# Substitutions in a minibinder against a Roadblock/LAMTOR2 domain protein

The target was a Roadblock/LAMTOR2 domain-containing protein from Verrucomicrobiota, and the sequence used may be a single domain of it. Its site combined a helical stretch, running roughly from S-I-L-S to K-R-L in the sequence below, with a neighbouring β-strand and the loops around them. The binder was a 64-residue miniprotein with four strands.

Target sequence: MTGIGMLTAEDQMAIEQLLIDFLRKSEAQWSALVDKGGNLFAQYGDTGSLDLSILSALAAGSFAATHELAKRLGESEFSALYHEGQGMHILMSALHHECLLVTIFGEKTNIGLVRFYAQQVTTMLNGILQAVRDKEATMDPLLLDGDFLDDAIS

Starting binder: SFNFSSSIRFESASVYEDEDGNLILEAVFEDEDGNKLTVVYKLDPETKWIYVSFYDEDGVELFN

Computed backbone of the complex, before any changes:
């Protein structure tokens, strides 16, 4: 199993508490952690009109777009993707380990406030994700070989 | 209202510049019933944000 199936109950609860605190502070409507395949690790809130069945397309497209656009511009990566609608806004924030934080918000808040708290919560989420990866590596030393290091900038 | 079926998979993508020089990536996805979703990513070269828009197969903007 990938992602959520490999998390301990404590890791899962810590991630969910971070999402709860993030939504309370930002007044965002919904937030979730997804990987580039669209696998959902954690979520909290109310998606509104966004159909979760398309979340894998959003994740895959966002990773492909940031990669291709960075390549053509000579940039390393982009940290955020943004959809501004009339009543539904979506902020996608980059996380380590090929994950995204997807946040939906409406008229109760604004992009400035959501972005501010998203920057804080992504920092904390990256810490948990790194700790999960470190525990998996010590449990299976064969995974310490080159595959894990290919994603790191040394 | 427009609803996609249970799963969506990648069909194609293209990259180009618009008339203002912004770099555009269009990705097309299709569900099991043949309904298409086009996702357009536009890089703003000044802010370095990527702006995202969604369209159905008739060109109508979604999640607006």
């Amino acid at each position: 199993m990938t992602g959520i199936g490999m998390l301990t109950a404590e890791d899962q609860m810590a991630i969910e508490q971070l999402l709860i605190d993030f939504l309370r502070k930002s007044e965002a409507q919904w937030s979730a952690l997804v990987d580039k395949g669209g696998n959902l690790f954690a979520q909290y809130g109310d998606t509104g009109s966004l159909d979760l069945s398309i979340l894998s397309a959003l994740a895959a497209g966002s990773f492909a777009a940031t990669h291709e656009l960075a390549k053509r511009l000579g940039e390393s990566e982009f940290s955020a993707l943004y959809h501004e609608g009339q009543g539904m806004h979506i902020l996608m924030s980059a996380l380590h380990h090929e994950c995204l934080l997807v946040t939906i918000f409406g008229e109760k808040t604004n992009i400035g406030l959501v972005r501010f708290y998203a920057q804080q919560v992504t920092t904390m989420l990256n810490g948990i994700l790194q700790a999960v990866r470190d525990k998996e590596a010590t449990m299976d030393p064969l995974l310490l070989d080159g595959d894990f290091l290919d994603d790191a900038i040394s | 209202s427009f609803n996609f079926s249970s799963s969506i998979r990648f069909e194609s993508a293209s990259v180009y510049e618009d008339e203002d020089g912004n770099l555009i990536l269009e990705a097309v996805f299709e569900d099991e019933d043949g309904n298409k979703l086009t996702v357009v990513y536009k890089l703003d070269p000044e802010t370095k944000w990527i702006y995202v828009s969604f369209y159905d197969e008739d060109g109508v903007e979604l999640f607006n």

All structures and binding effects described here were predicted by computation, and none was measured. Each round applied one or two substitutions to the running best, which at first was the starting binder.

## The pairing strand and the sheet beside it

Round 1 made K48→G and W49→K, and the predicted effect was strongly negative. Both positions lay in the binder's fourth strand, which paired with the target's strand through backbone hydrogen bonds. K48 had formed a salt bridge with target E75, while W49 had rested against target Y82, L91, I111 and R115. The variant could not be placed reliably on the target. Glycine offers no charge for the salt bridge, and lysine would replace a broad ring with a positive charge near R115. Either change could have been responsible.

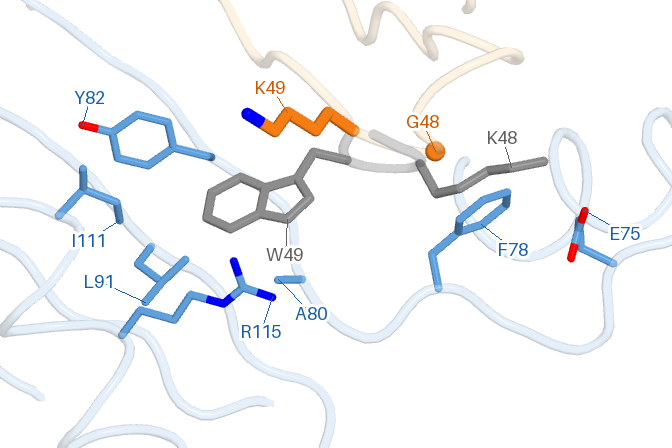
Binder K48→G and W49→K laid onto the earlier pose near target E75, Y82, I111 and R115, with old side chains in gray, new ones in orange and target residues in blue. The close-ups each come from a single predicted structure, whose polar contacts are dashed; the text follows the consensus of the predictions, so the two can differ.

Round 2 combined F29→E with Y51→W, for a large negative predicted effect. In the binder's second strand, F29 had covered A57 and G61 of the target helix, whereas glutamate made no lasting contact. W51 touched target Y82, as the tyrosine had. The binder shifted, bringing its F10 onto target A64 but separating its L23 from L69 and its L25 from E68. Binder Y41 also lost its hydrogen bond to the backbone of target S62. A carboxylate probably suited the small, nonpolar helix residues poorly, although the larger ring at 51 may have contributed.

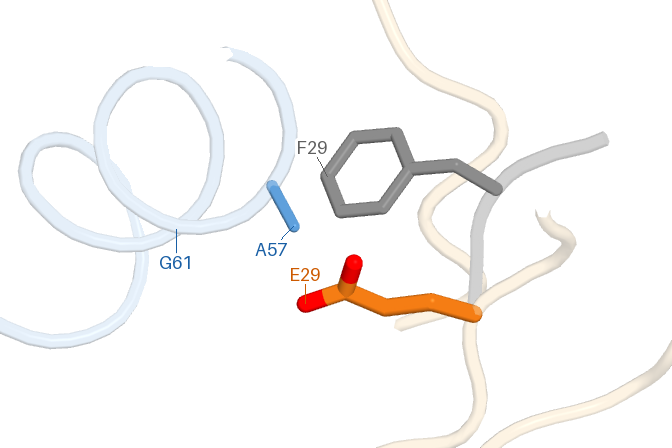
Binder F29→E beside target A57 and G61.

Round 3 tested Y41→F alone. Its predicted effect was negative. From the binder's third strand, Y41 had lain against target G61, S62, A65 and L81 and hydrogen-bonded to the S62 backbone. Phenylalanine lacked that bond and settled against S62, A65 and T66. Nearby packing rearranged, with binder F29 leaving target A57 and binder L25 moving from A65 toward L69. Since only a hydroxyl had been removed, that group appeared to help hold the ring and its neighbours in position.

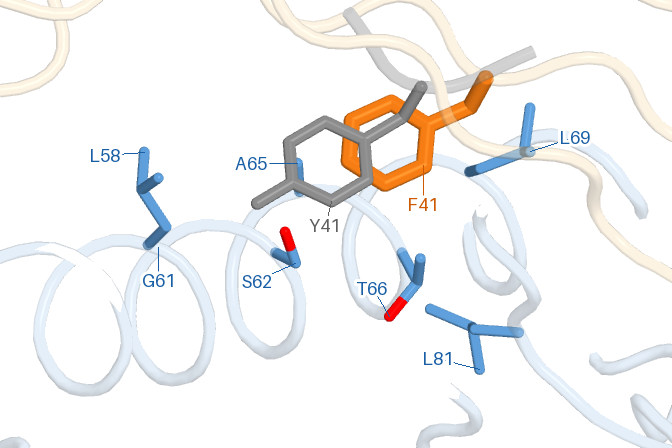
Binder Y41→F among target G61, S62, A65, T66 and L81.

In round 4, the single substitution W49→D had a strongly negative predicted effect. The tryptophan's contacts with target Y82, L91, I111 and R115 gave way to a complex with no dependable geometry. Aspartate might in principle pair with R115, but it is too short and polar to cover the surrounding hydrophobic surface. Together with round 1, this suggested that the patch needed a large nonpolar side chain more than a charge of either sign.

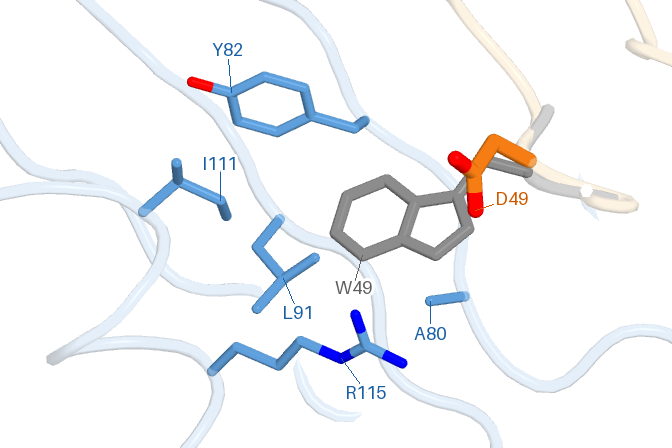
Binder W49→D laid onto the earlier pose, near target Y82, L91, I111 and R115.

Round 5 paired L25→A with Y41→F, and the predicted effect came out negative. In the binder's second strand, L25 had touched target A65 and E68, while alanine touched A65 and L69. This time F41 kept the tyrosine's packing partners but again lacked the hydrogen bond to S62. New contacts from binder V15 to target R72 and from binder V52 to target H83 did not compensate. Because Y41→F had been unfavourable alone, the result said little against the alanine.

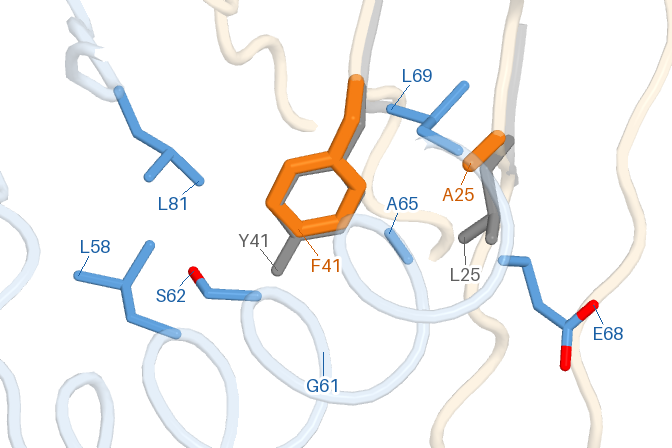
Binder L25→A and Y41→F near target S62, A65, E68 and L69.

For K48→M with V52→D, in round 6, the predicted effect was large and negative. Binder V52 had sat against target L81, Y82 and M92, with its backbone hydrogen-bonded to Y82 and H83. No trustworthy binding arrangement emerged for the variant. Burying aspartate among those side chains would probably be costly and could disturb the strand pairing. Methionine also removed the charge that had met target E75, so the loss could not be assigned to one position.

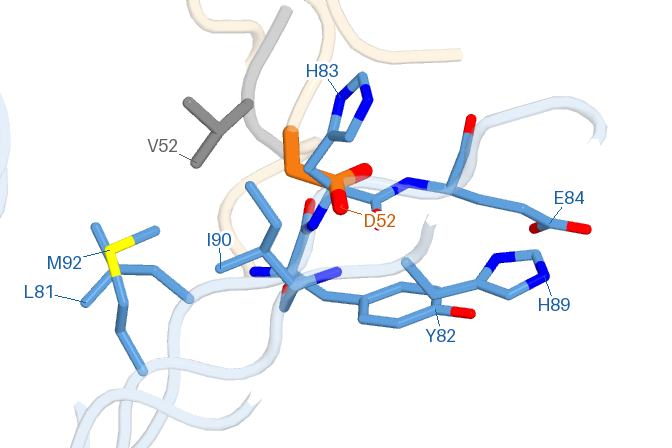
Binder V52→D laid onto the earlier pose, near target L81, Y82, H83 and M92.

Round 7 introduced F29→M and Y51→T, with a sharply negative predicted effect. The binder's rings had covered target A57 and G61 from position 29, and target Y82 from position 51. Without them its placement became uncertain. Methionine is hydrophobic and threonine suits a strand, but neither provides a flat aromatic face. That may have mattered, though these positions had again changed together.

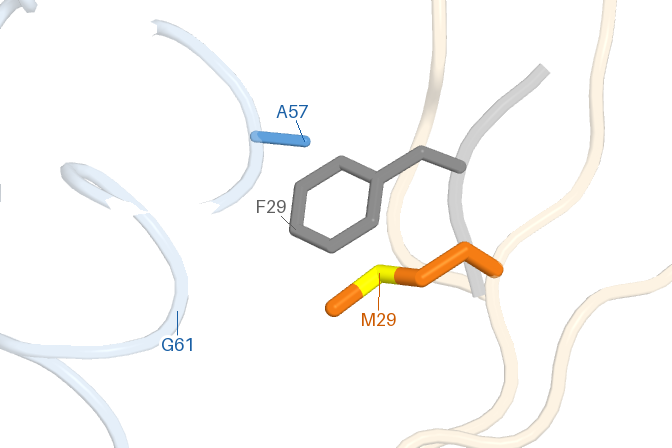
Binder F29→M beside target A57 and G61.

Round 8 brought L23→P and V52→G, whose joint predicted effect was strongly negative. Binder L23, in the second strand, had contacted target L69 and R72, and V52 had filled the space by target L81 and M92. The prediction found no convincing complex. Proline lacks the backbone NH used in sheet hydrogen bonding, while glycine adds flexibility and leaves no side chain to bury. The pair could therefore have harmed the binder's fold as well as its interface.

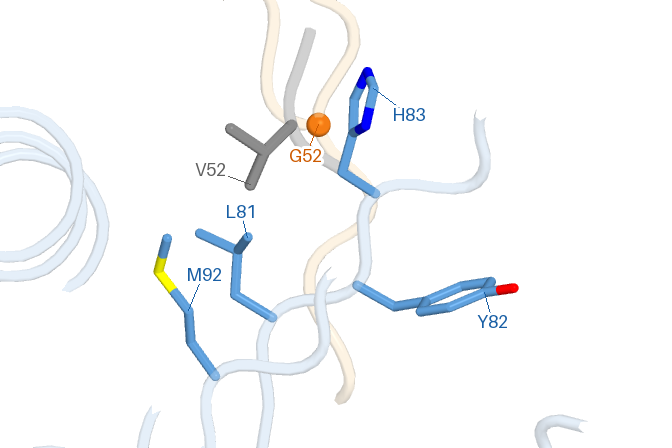
Binder V52→G next to target L81, Y82, H83 and M92.

## The first strand and the pairing strand

Round 9 made S6→E and E11→I. The predicted effect was negative by a wide margin. Neither binder S6, in a loop, nor E11, in the first strand, had kept steady contact with the target, yet the variant had no reliable docked position. The contacts did not explain this result.

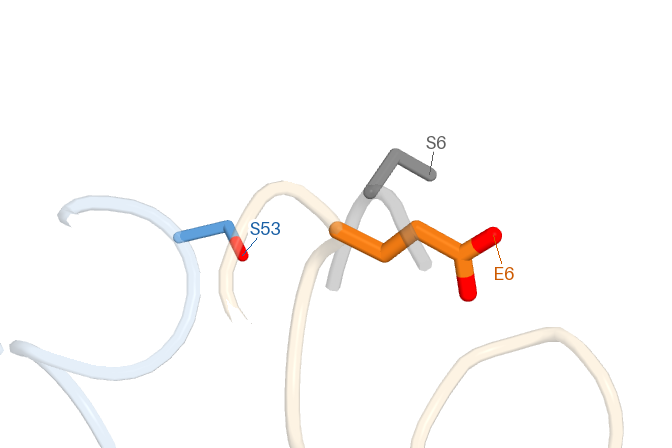
Binder S6→E laid onto the earlier pose, near target S53.

S7→K and I50→T followed in round 10, with a large negative predicted effect. Binder S7 had only grazed target S53. Binder I50 had been seated against target T66, L69, F78 and L81, with its backbone paired to Y82. The variant's binding mode was unresolved. Threonine would bring less hydrophobic surface to that cluster, but the lysine in the loop could not be ruled out as the cause.

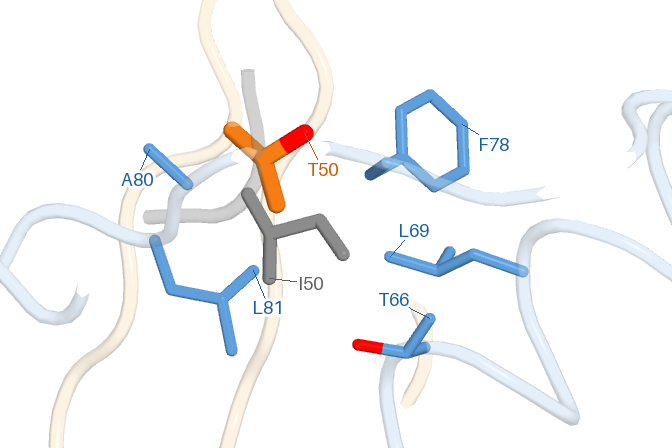
Binder I50→T among target T66, L69, F78 and L81.

Round 11 joined A13→L to V52→L, and the predicted effect was positive. In the binder's first strand, A13 had made no steady contact, whereas leucine reached target A64 and E68. L52 kept the valine's packing and backbone bonds and also pressed against target H83. Elsewhere, binder F10 met target A64, L25 met L69, and Y41 gained a further hydrogen bond to S62, while L43 lost touch with L73. Both longer side chains plausibly filled unused space, though their shares could not be separated. This variant became the running best.

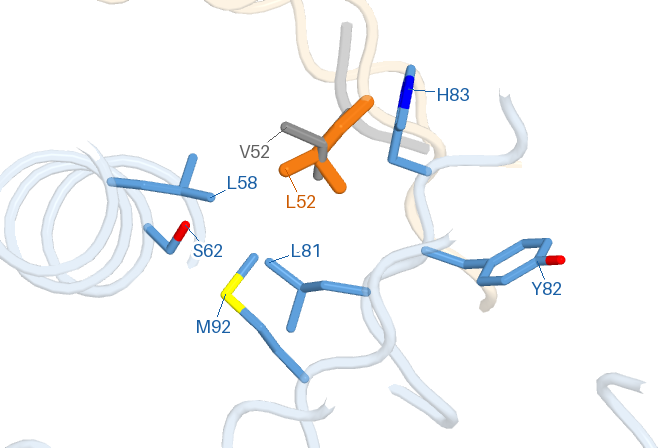
Binder V52→L near target L81, Y82, H83 and M92.

## The C-terminal loop and the groove between helix and strand

Round 12 tried F63→W, and its predicted effect was essentially neutral. In the binder's C-terminal loop, F63 had touched target L50 and M88, with a backbone hydrogen bond to H83. Tryptophan preserved these interactions and added target I54. The patch seemed to accommodate a larger ring without rewarding it, and the running best kept phenylalanine.

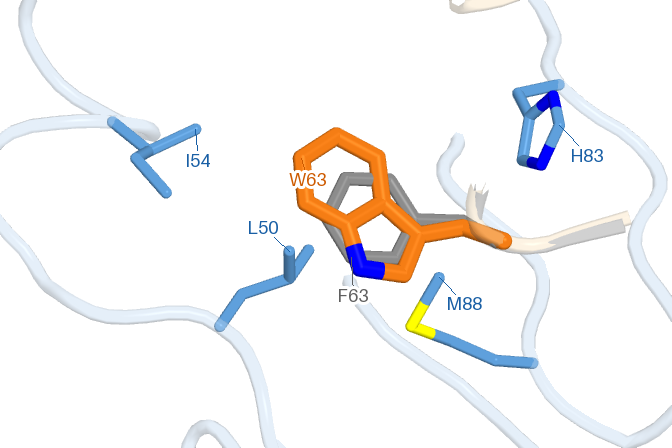
Binder F63→W beside target L50, I54, H83 and M88.

In round 13, L25→A together with L52→F gave a positive predicted effect. Binder F52 retained the leucine's contacts and backbone bonds while extending to target L58 and I90, so it spanned the groove between helix and strand. A25 stayed against target A65 and L69 but gave up E68. Binder L43 regained target L73, and binder I50 lost L69. Fuller occupation of the groove was a likely explanation, although the smaller residue at 25 may also have helped the sheet settle. Both substitutions were carried into the new running best.

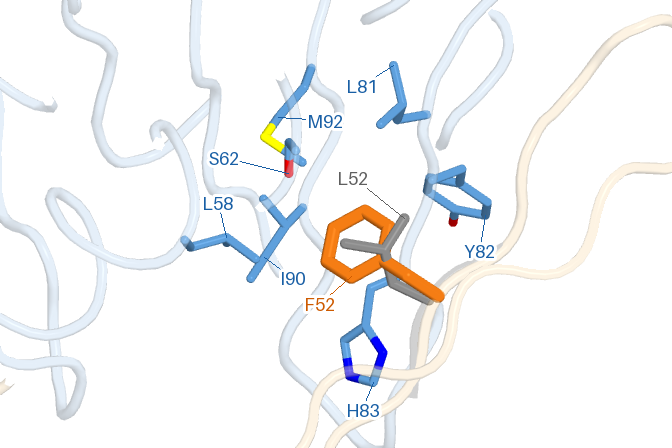
Binder L52→F among target L58, L81, Y82, H83, I90 and M92.

Round 14 combined I50→T and F63→Y, with no appreciable predicted effect. Binder T50 maintained the backbone pairing with target A80 and Y82 and the contact with L81, but lost F78. Y63 kept the phenylalanine's interactions and added target I54. Other contacts were traded, including binder L43 moving from target F78 to L69. Threonine at 50 was thus tolerated here, unlike in round 10, which suggested that the accompanying substitution or the improved surroundings mattered. The running best was unchanged.

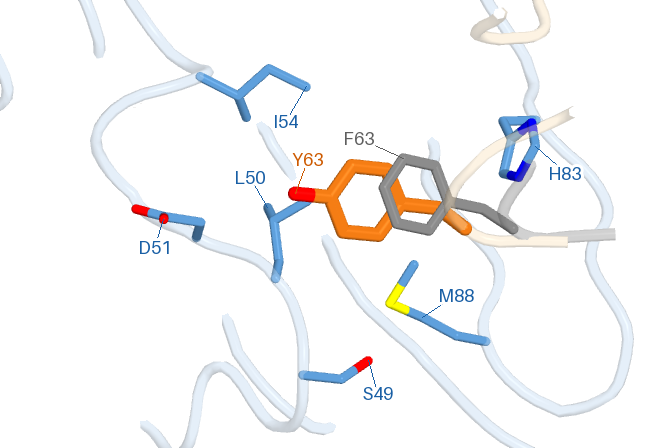
Binder F63→Y beside target L50, I54, H83 and M88.

A positive predicted effect followed from V39→I, the sole substitution of round 15. In the binder's third strand, valine had touched target L58, and isoleucine reached A57 as well. Binder F10 gained target A60 and binder F54 gained target I54, while contacts from binder I8 to S53, F29 to G61 and W49 to L91 lapsed. Isoleucine keeps valine's strand-friendly branching and adds one carbon, which probably tightened the fit against the helix. It was adopted into the running best.

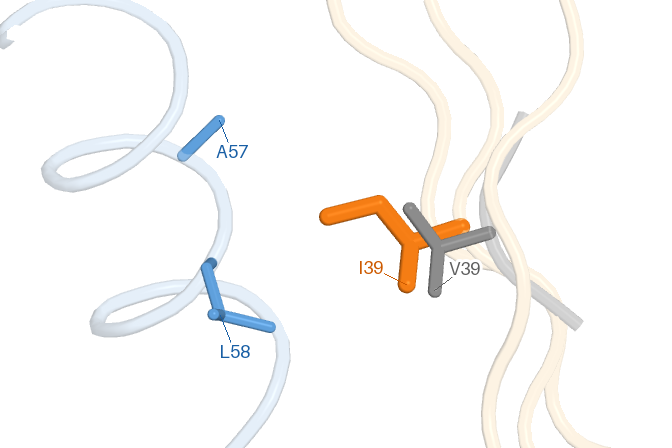
Binder V39→I against target A57 and L58.

Round 16 made F52→K and F54→A, and the predicted effect was heavily negative. Binder F52 had filled the groove around target L58, L81, I90 and M92, while binder F54 had lain against target I54, L58, H83 and I90. The variant no longer adopted a credible bound position. Placing a charge in the groove while removing the neighbouring ring probably dismantled a shared hydrophobic core, though neither change was tested alone.

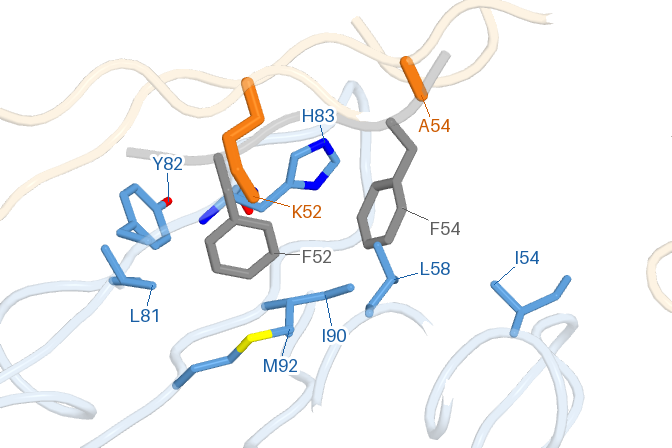
Binder F52→K and F54→A near target I54, L58, L81, H83, I90 and M92.

## What the target asks of a binder

The best design overall came from round 15 and differed from the start by A13→L, L25→A, V39→I and V52→F. Its predicted binding was far better than that of the start, and its interface was modelled with confidence.

Final binder: SFNFSSSIRFESLSVYEDEDGNLIAEAVFEDEDGNKLTIVYKLDPETKWIYFSFYDEDGVELFN

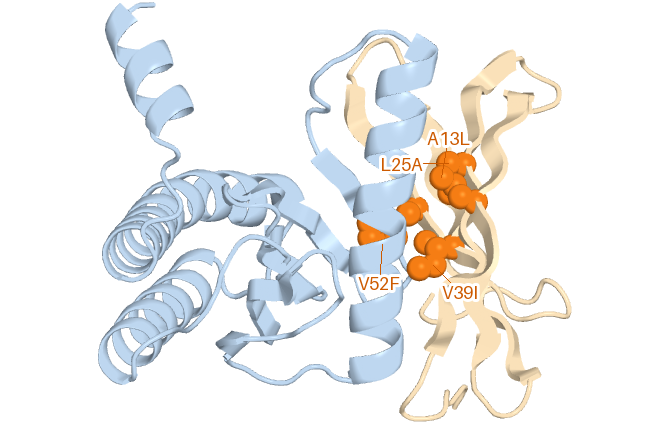
The whole final complex, with the target in pale blue, the binder in pale orange and the side chains that differ from the start as orange spheres.

The predictions favored a binder strand, residues 48 to 52, hydrogen-bonded along target S79 to H83, with hydrophobic side chains on both faces. On one face, W49 covered target Y82, I111 and R115. On the other, F52 and F54 occupied the groove around target L58 and I90. The favored designs also retained the salt bridge from binder K48 to target E75 and aromatic rings at binder positions 29 and 51, although none of these was tested separately.

Against the target helix, the clearest predicted preferences were tyrosine at binder position 41, with its hydroxyl available to S62, and isoleucine at 39, reaching A57 and L58. Leucine at 13 and alanine at 25 each belonged to a favourable pair. Position 63 accepted phenylalanine, tryptophan or tyrosine, and position 50 tolerated threonine in one setting.

The predictions disfavored variants that put charges on the nonpolar patches at binder positions 29, 49 or 52, placed glycine or proline in the contacting strands, or removed the hydroxyl of Y41. They favored keeping the strand pairing intact and enlarging hydrophobic side chains where there was space to fill.